# An antibody Fv against the chaperone NapD

The target, NapD from Gammaproteobacteria: MSEPIGDPRRENVLHIASLLVQARPQRLAEVAAWLGRRPGVELGAEDPAGKLVVVVESEAEAAILGLIDALQQRPGVLGAALIYHQVLDAASADQPQETLPCQ

The starting Fv: VH: EVQLVESGGGVVQPGGSLRLSCAASGFTFSKSWMHWVRQAPGKGLEWVSVIFQGGAATYYADSVKGRFSISRDDSKNSLYLQMNSLRTEDTALYYCAKDEYEIDDDSGRLSLWFDVWGQGTTVTVSS VL: QSVLTQPPSASGTPGQRVTISCSGSSSNIGDNGVNWYQQLPGTAPKLLIYSNNKRPSGVPDRFSGSKSGTSASLAISGLQSEDEADYYCAAYDDDRFYVFGGGTKLTVL

This is the structural model for those sequences.
Amino acid sequence: MSEPIGDPRRENVLHIASLLVQARPQRLAEVAAWLGRRPGVELGAEDPAGKLVVVVESEAEAAILGLIDALQQRPGVLGAALIYHQVLDAASADQPQETLPCQ
Amino acid sequence: EVQLVESGGGVVQPGGSLRLSCAASGFTFSKSWMHWVRQAPGKGLEWVSVIFQGGAATYYADSVKGRFSISRDDSKNSLYLQMNSLRTEDTALYYCAKDEYEIDDDSGRLSLWFDVWGQGTTVTVSS
Amino acid sequence: QSVLTQPPSASGTPGQRVTISCSGSSSNIGDNGVNWYQQLPGTAPKLLIYSNNKRPSGVPDRFSGSKSGTSASLAISGLQSEDEADYYCAAYDDDRFYVFGGGTKLTVL
Repeated sequence: MSEPIGDPRRENVLHIASLLVQARPQRLAEVAAWLGRRPGVELGAEDPAGKLVVVVESEAEAAILGLIDALQQRPGVLGAALIYHQVLDAASADQPQETLPCQ
Repeated sequence: EVQLVESGGGVVQPGGSLRLSCAASGFTFSKSWMHWVRQAPGKGLEWVSVIFQGGAATYYADSVKGRFSISRDDSKNSLYLQMNSLRTEDTALYYCAKDEYEIDDDSGRLSLWFDVWGQGTTVTVSS
Repeated sequence: QSVLTQPPSASGTPGQRVTISCSGSSSNIGDNGVNWYQQLPGTAPKLLIYSNNKRPSGVPDRFSGSKSGTSASLAISGLQSEDEADYYCAAYDDDRFYVFGGGTKLTVL
């Protein structure tokens, strides 16, 4: 997946991503607790299929990719997948923006 | 000064329903997991239910599963417990509790405790 | 029928040291941190020890906790009459989410 979209040193760029996280039922609470302590992370309502929807925002795309990698290494996580990835310029942050799907 | 204040307890017949409320203040309610814990007269503590921040997940003790429903309203800093199909065994003092937790970095295991408790609200189920 | 097992009672004299045991399993105490709560008569429980051996602010250092394998212990040194209360161990549990011991009534003689 592309890393250069969000230079970690660019102060005027905001990345917003939605992740779908699946965990073993016995470990789901632990994964949710861990996620709740990650910078910029909000937990959404449970997906009807029993998966966690996670919204994360960061000034650096690398932080979002790092979160996905960390999730995939956590005990009890069966999968973590990027659903949407939106990039906002700070100058247009107050304006509606098109969501840019991650490829 | 963190405070939790329960209300809505009362006397009800078996098969009846009650809705408990817990008003929270002094902390960021919307980022906290919230719990109900009960204590039957002369008995020990029994964990009842939890709701995660944002309502992301809920869990219930086996003794109440299918009969009780936990919910929250973050705009009102309020926690609720809808209790249906009540039984005499549900007679207890019901506490609202706020948790704190740690995650062990190596194992991913959870350490979770209740740092603030309310005063409780009494539910009596009798014929 | 408590998941965690505690003795139903304990006693000591002022100034002595008393310990209260808590026995669980790999699904709770074995893998997860153990906590202790004090409940004075007619009051809500109060956190006394968390994460095995840590004390919240305001809890005297004469209260200490330890854990070995699937067992835990609360120690109270310099026993005082005010320590007369019910004591509960508790832990996150893989299957039941959260479990308490049955409680130990401590009497100060």

The site centred on a NapD helix running from L28 to R37. Its small A29, A32 and A33 side chains lay among the charged R27, E30 and R37, beside a strand bearing E42, L43 and E46. At the start, aromatic residues from both antibody chains covered the alanines, and CDR-H2 reached the strand.

Antibody residues are marked heavy or light, unmarked residues belong to NapD, and numbering is sequential along each chain. Each variant was compared with the reference, the best design up to that point. All structures and changes in binding were predicted, and none was measured.

## 1. Heavy 101 and 107

CDR-H3 received Y to V at heavy position 101 and S to G at heavy position 107. The tyrosine had lain against A33 and R37 and hydrogen-bonded to both, while the serine backbone had bonded to R27. Predicted binding was much weaker, and no reliable complex emerged. Losing the ring's reach was a plausible cause, though glycine may also have loosened the loop.

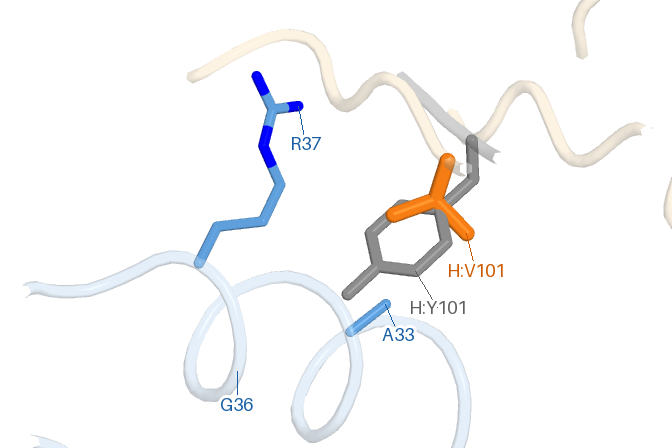
Y to V at heavy position 101 near A33, G36 and R37, with the old side chain gray, the new one orange and the target blue. Each close-up shows one of several predicted models, with close polar atoms joined by dashes; the text counts only contacts that most of the models share.

## 2. Heavy 54 and 109

The edits were G to N at heavy position 54 in CDR-H2 and R to Y at heavy position 109 in CDR-H3. The glycine had made no lasting contact; the arginine had paired with E30 while pressing against the like-charged R27. Predicted binding was stronger, and this variant became the reference.

The asparagine hydrogen-bonded to the L43 backbone and rested on G44, whereas the tyrosine found no steady partner. Heavy D105 gained a salt bridge to R38 as heavy E100 lost one to R37. The bond to the strand, relief of repulsion at R27, or both may have helped.

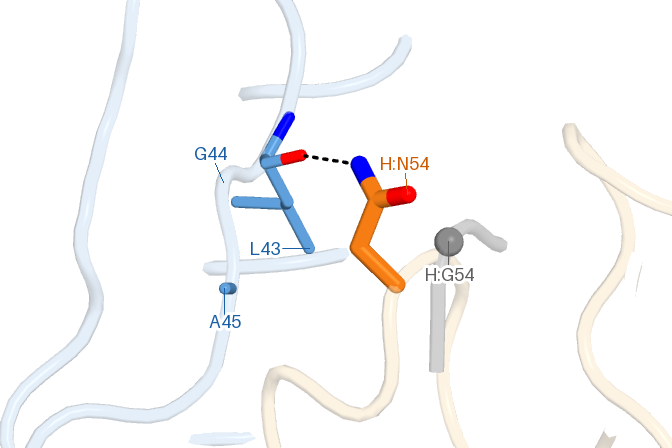
G to N at heavy position 54, beside L43, G44 and A45.

## 3. Heavy 54 and 103

N to V at heavy position 54 removed the amide bonded to L43. I to W at heavy position 103 enlarged a CDR-H3 residue nestled against E30, A33 and W34. The pair weakened predicted binding greatly and left the Fv's placement uncertain. Valine lacks a side-chain hydrogen-bond donor, and the indole may have crowded the helix.

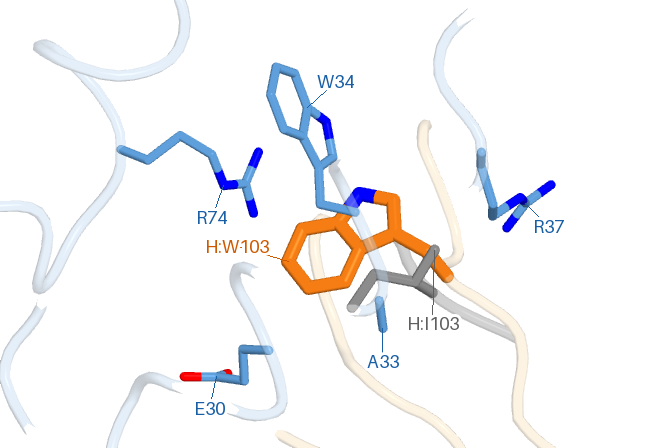
I to W at heavy position 103, among E30, A33, W34 and R37.

## 4. Heavy 31 and 52

K to T at heavy position 31 in CDR-H1 accompanied F to Y at heavy position 52 in CDR-H2. The lysine had formed a salt bridge with E42, and the phenylalanine had covered A29 and A32. Binding was predicted to be far weaker. With no dependable structure, the lost charge pair and a hydroxyl brought near nonpolar alanines both remained possible causes.

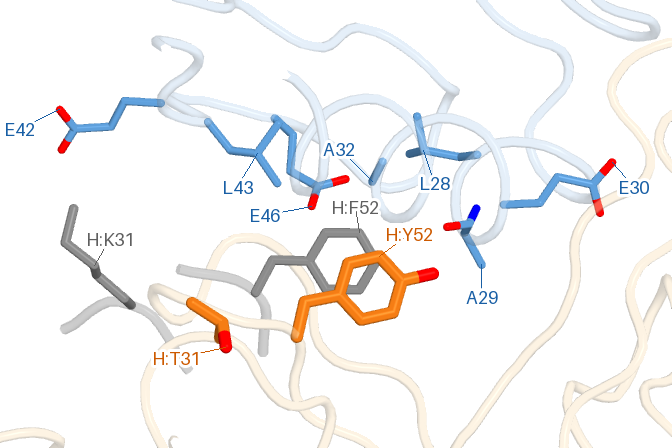
K to T at heavy position 31 and F to Y at heavy position 52, with A29, A32 and E42.

## 5. Heavy 33 and 55

This variant combined W to Y at heavy position 33 in CDR-H1 with G to D at heavy position 55 in CDR-H2. The tryptophan had covered A32 and A33, and the glycine had grazed E46. Predicted binding fell sharply, with no trustworthy arrangement. The smaller ring may have covered the helix less well, or E46 may have repelled the aspartate.

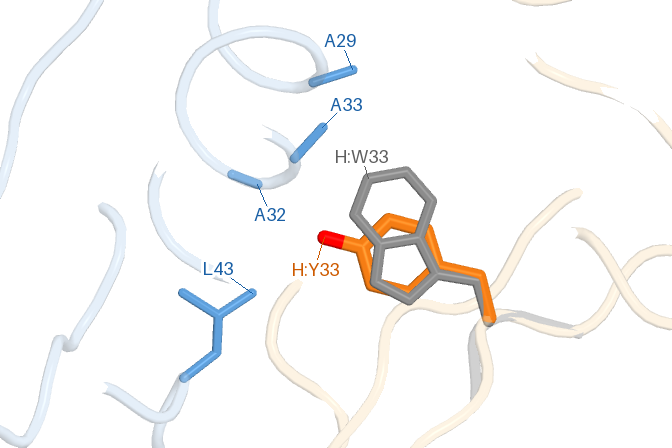
W to Y at heavy position 33, overlaid on the earlier pose near A32 and A33.

## 6. Heavy 56 and light 92

A to H at heavy position 56 altered a CDR-H2 contact with L43, while Y to T at light position 92 removed a CDR-L3 ring from A29 and E30. Much weaker predicted binding followed, without a settled complex. Histidine was possibly too bulky beside the strand, and threonine too short to reach the helix.

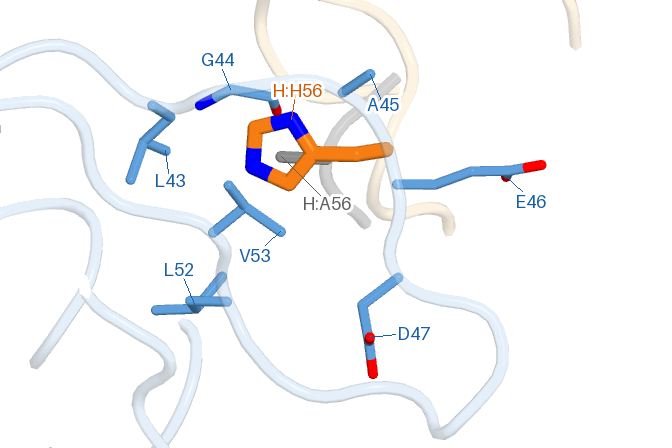
A to H at heavy position 56, overlaid on the earlier pose along L43 to E46.

## 7. Heavy 101 and 104

In CDR-H3, Y to W at heavy position 101 came with D to S at heavy position 104. The tyrosine had packed against and bonded to A33 and R37; the aspartate had only brushed R74. Predicted binding was far weaker and the geometry unresolved. An indole may have failed to reproduce the phenol's fit, although the lost negative charge could also have mattered.

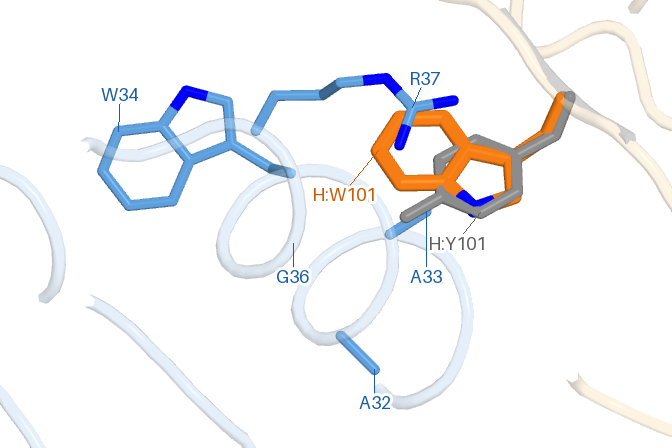
Y to W at heavy position 101, set on the earlier pose beside A33 and R37.

## 8. Heavy 33 and 52

W to L at heavy position 33 and F to Y at heavy position 52 changed the rings that together covered A29, A32 and A33. The result was a large loss of predicted binding, and the Fv could not be placed reliably. Poorer packing over the alanines seemed likely, since such short side chains suit broad, nonpolar partners.

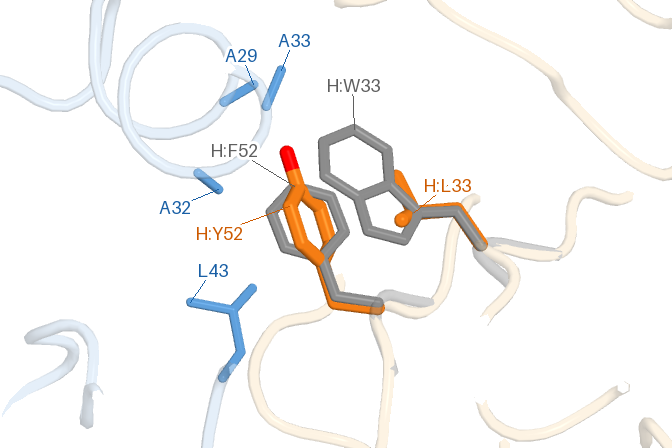
W to L at heavy position 33 and F to Y at heavy position 52, set on the earlier pose over A29, A32 and A33.

## 9. Light 94 and 97

CDR-L3 received D to T at light position 94, which had sat near the like-charged E30, and F to L at light position 97, which had rested on A29. Predicted binding weakened greatly, leaving no credible structure. Any relief of repulsion was perhaps outweighed by losing the ring, or the aspartate had a role its contacts did not show.

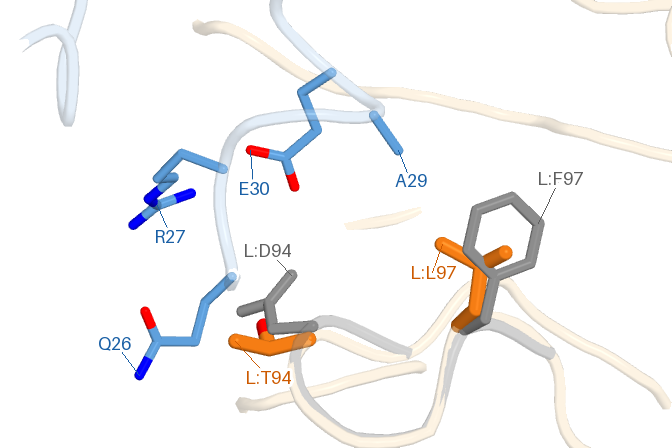
D to T at light position 94 and F to L at light position 97, overlaid on the earlier pose near A29 and E30.

## 10. Heavy 56 and 101

A to E at heavy position 56 replaced the methyl group against L43, and Y to I at heavy position 101 replaced the phenol against A33 and R37. The variant was predicted to bind much more weakly, in no well-defined orientation. Glutamate may have been unwelcome beside an acidic strand, and isoleucine offered neither ring nor hydroxyl.

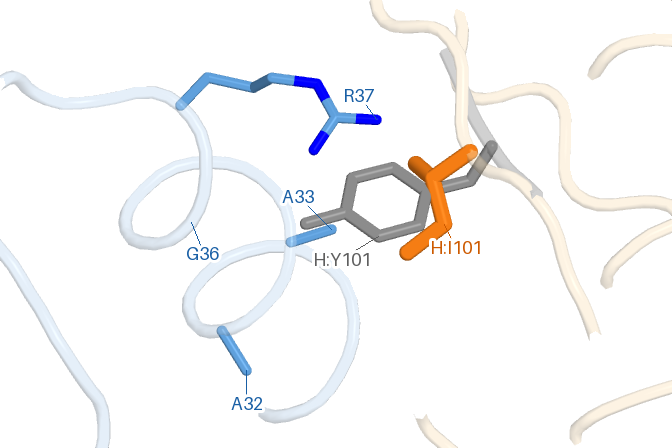
Y to I at heavy position 101, set on the earlier pose near A33 and R37.

## 11. Heavy 54 and 107

N to I at heavy position 54 was paired with S to H at heavy position 107. In the reference, the asparagine had bonded to L43 and the serine backbone to R74. Predicted binding dropped steeply. Isoleucine merely skimmed G44 and histidine scarcely reached R74, so the missing hydrogen bonds offered a likely explanation.

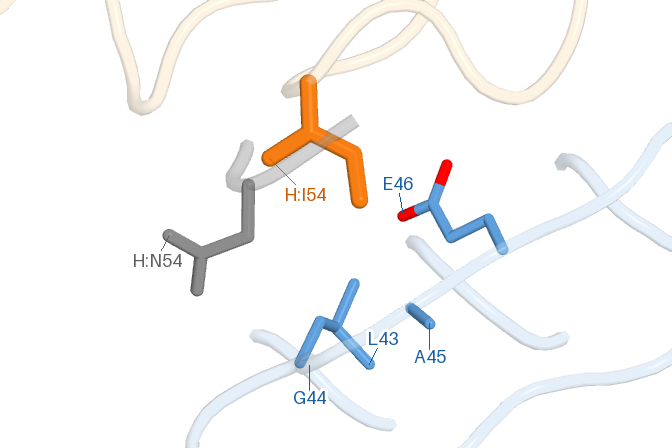
N to I at heavy position 54, beside L43 and G44.

## 12. Heavy 31 and 110

K to Y at heavy position 31 removed the charge paired with E42, while L to Q at heavy position 110 changed a CDR-H3 residue lying against E30. Predicted binding was much weaker. The tyrosine held no steady contact, and the glutamine met W34. The Fv shifted, carrying heavy W33 from A32 toward G36 and R37. The lost salt bridge or the added polarity at heavy position 110 may have been costly.

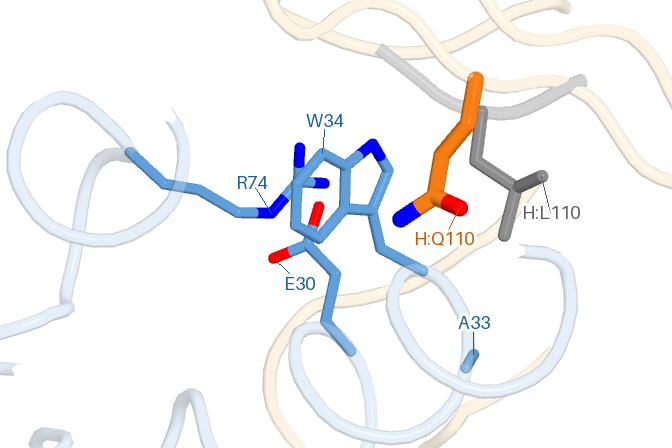
L to Q at heavy position 110 near E30 and W34, with the old binder laid onto the new pose.

## 13. Heavy 54 and light 94

N to S at heavy position 54 shortened the side chain bonded to L43, and D to E at light position 94 lengthened the acid near E30. These conservative edits left predicted binding far weaker and the complex ill-defined. Serine may have fallen short of the strand, while glutamate may have brought like charges closer.

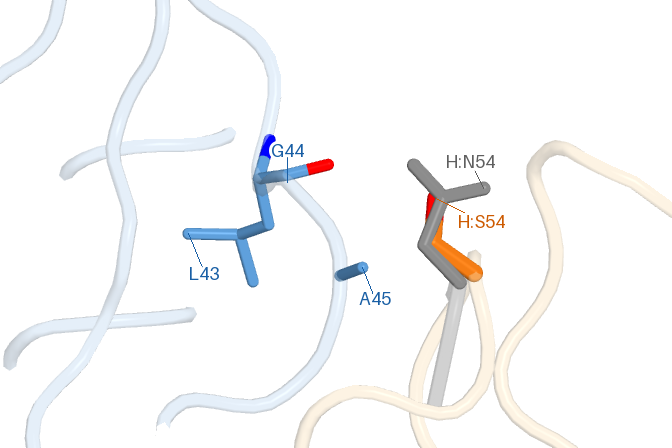
N to S at heavy position 54, overlaid on the earlier pose beside L43 and G44.

## 14. Heavy 59 and light 97

The edits were Y to N at heavy position 59 in CDR-H2 and F to Y at light position 97. The old tyrosine had lightly touched P25, L28 and A29, and the phenylalanine had lain on A29. Predicted binding suffered badly, and no clear placement was found. Either edit could have disturbed the nonpolar surroundings of A29.

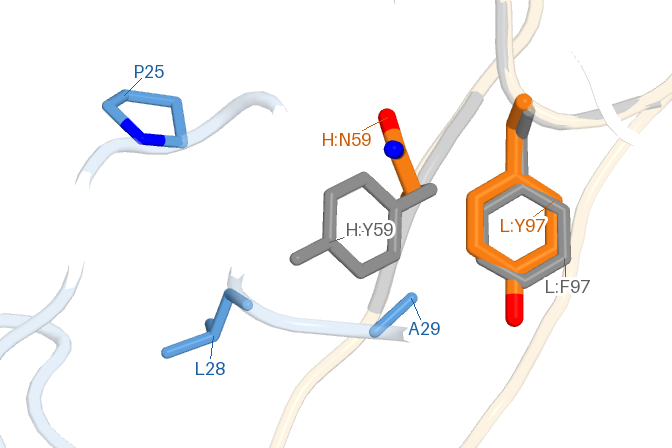
Y to N at heavy position 59 and F to Y at light position 97, set on the earlier pose near P25, L28 and A29.

## 15. Heavy 54 and 105

N to M at heavy position 54 replaced the amide bonded to L43. D to W at heavy position 105 replaced a CDR-H3 acid that had paired with R38 and bonded through its backbone to R74. Much weaker binding was predicted, with no convincing structure. The exchange of polar partners for large hydrophobic groups was the probable cause.

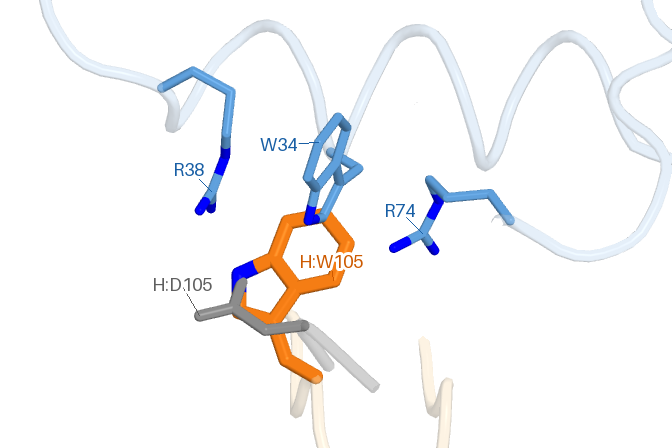
D to W at heavy position 105, overlaid on the earlier pose near W34, R38 and R74.

## 16. Heavy 110 and light 92

L to I at heavy position 110 accompanied Y to F at light position 92. Both old residues had touched E30, and the tyrosine had also covered A29. Predicted binding grew stronger, making this variant the reference.

The isoleucine stayed against E30, while the phenylalanine kept the old contacts and added A33. The Fv shifted: heavy W33 left A32 for G36 and R37, heavy F52 left A29 for G36, and heavy K31 parted from E42. Removing the hydroxyl or moving the aliphatic branch may have allowed a closer fit. Heavy W33 had moved similarly in variant 12, so that movement alone did not explain the gain.

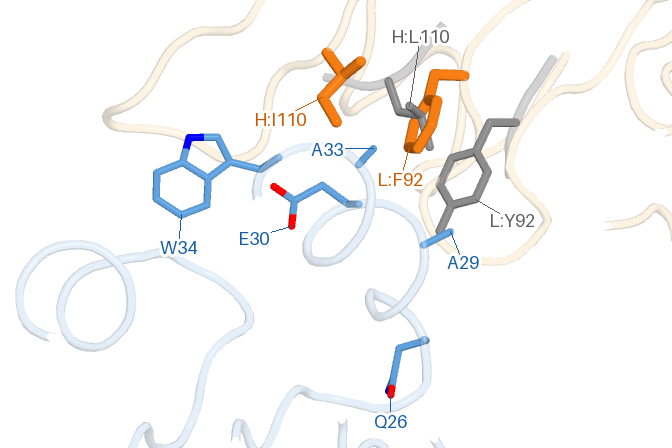
L to I at heavy position 110 and Y to F at light position 92, with A29, E30 and A33.

## 17. Heavy 101 and light 94

Y to W at heavy position 101 was combined with D to K at light position 94. In the shifted reference, the tyrosine lay against R37, while the aspartate formed a salt bridge with R27 and backbone hydrogen bonds with A29 and E30. Predicted binding was far weaker, and the new contacts could not be assigned. Lysine probably faced repulsion from R27, though the same tryptophan had also featured in the loss in variant 7.

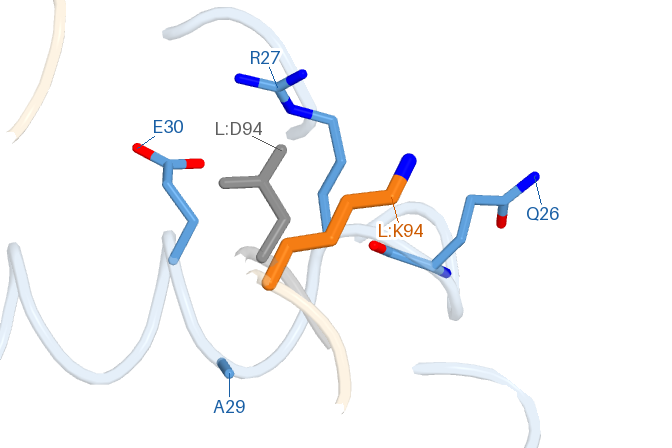
D to K at light position 94, set on the earlier pose near R27, A29 and E30.

## The resulting design

Variant 16 was the best overall, with predicted binding far stronger than at the start. It carried G to N at heavy position 54, R to Y at heavy position 109, L to I at heavy position 110 and Y to F at light position 92.

Its sequence: VH: EVQLVESGGGVVQPGGSLRLSCAASGFTFSKSWMHWVRQAPGKGLEWVSVIFQNGAATYYADSVKGRFSISRDDSKNSLYLQMNSLRTEDTALYYCAKDEYEIDDDSGYISLWFDVWGQGTTVTVSS VL: QSVLTQPPSASGTPGQRVTISCSGSSSNIGDNGVNWYQQLPGTAPKLLIYSNNKRPSGVPDRFSGSKSGTSASLAISGLQSEDEADYYCAAFDDDRFYVFGGGTKLTVL

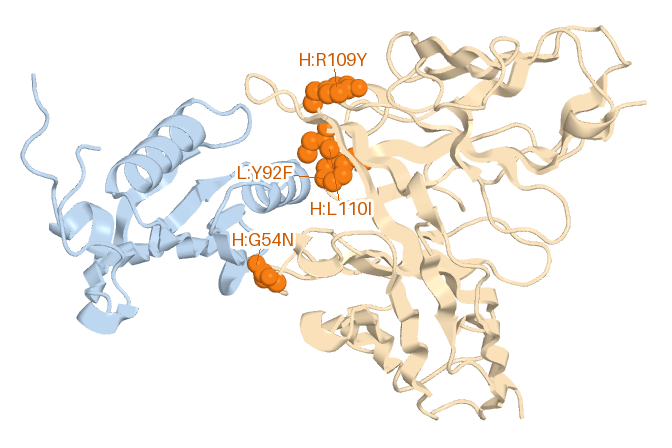
The final complex, with NapD pale blue, the Fv pale orange and side chains that differ from the start as orange spheres.

## What NapD wanted from a binder

The predictions favored aromatic cover for the small helix residues A29, A32, A33 and G36, supplied by heavy W33, heavy F52, light F92 and light F97. Alongside these, they favored heavy Y101 against R37 and branched aliphatic side chains at heavy positions 103 and 110, against W34 and E30 respectively. Acids met the surrounding arginines: light D31 and light D94 at R27, heavy D99 at R37, and heavy D105 at R38.

Near the strand, the preferred designs kept a small alanine at heavy position 56 and asparagine at heavy position 54, although the asparagine's bond to L43 was absent from the final interface.

Because edits came in pairs, no single residue's effect was isolated. Taken together, the predictions argued against resizing the central rings, adding hydroxyls over the alanines, crowding heavy positions 56 and 103, and removing or reversing the charges that faced NapD's arginines.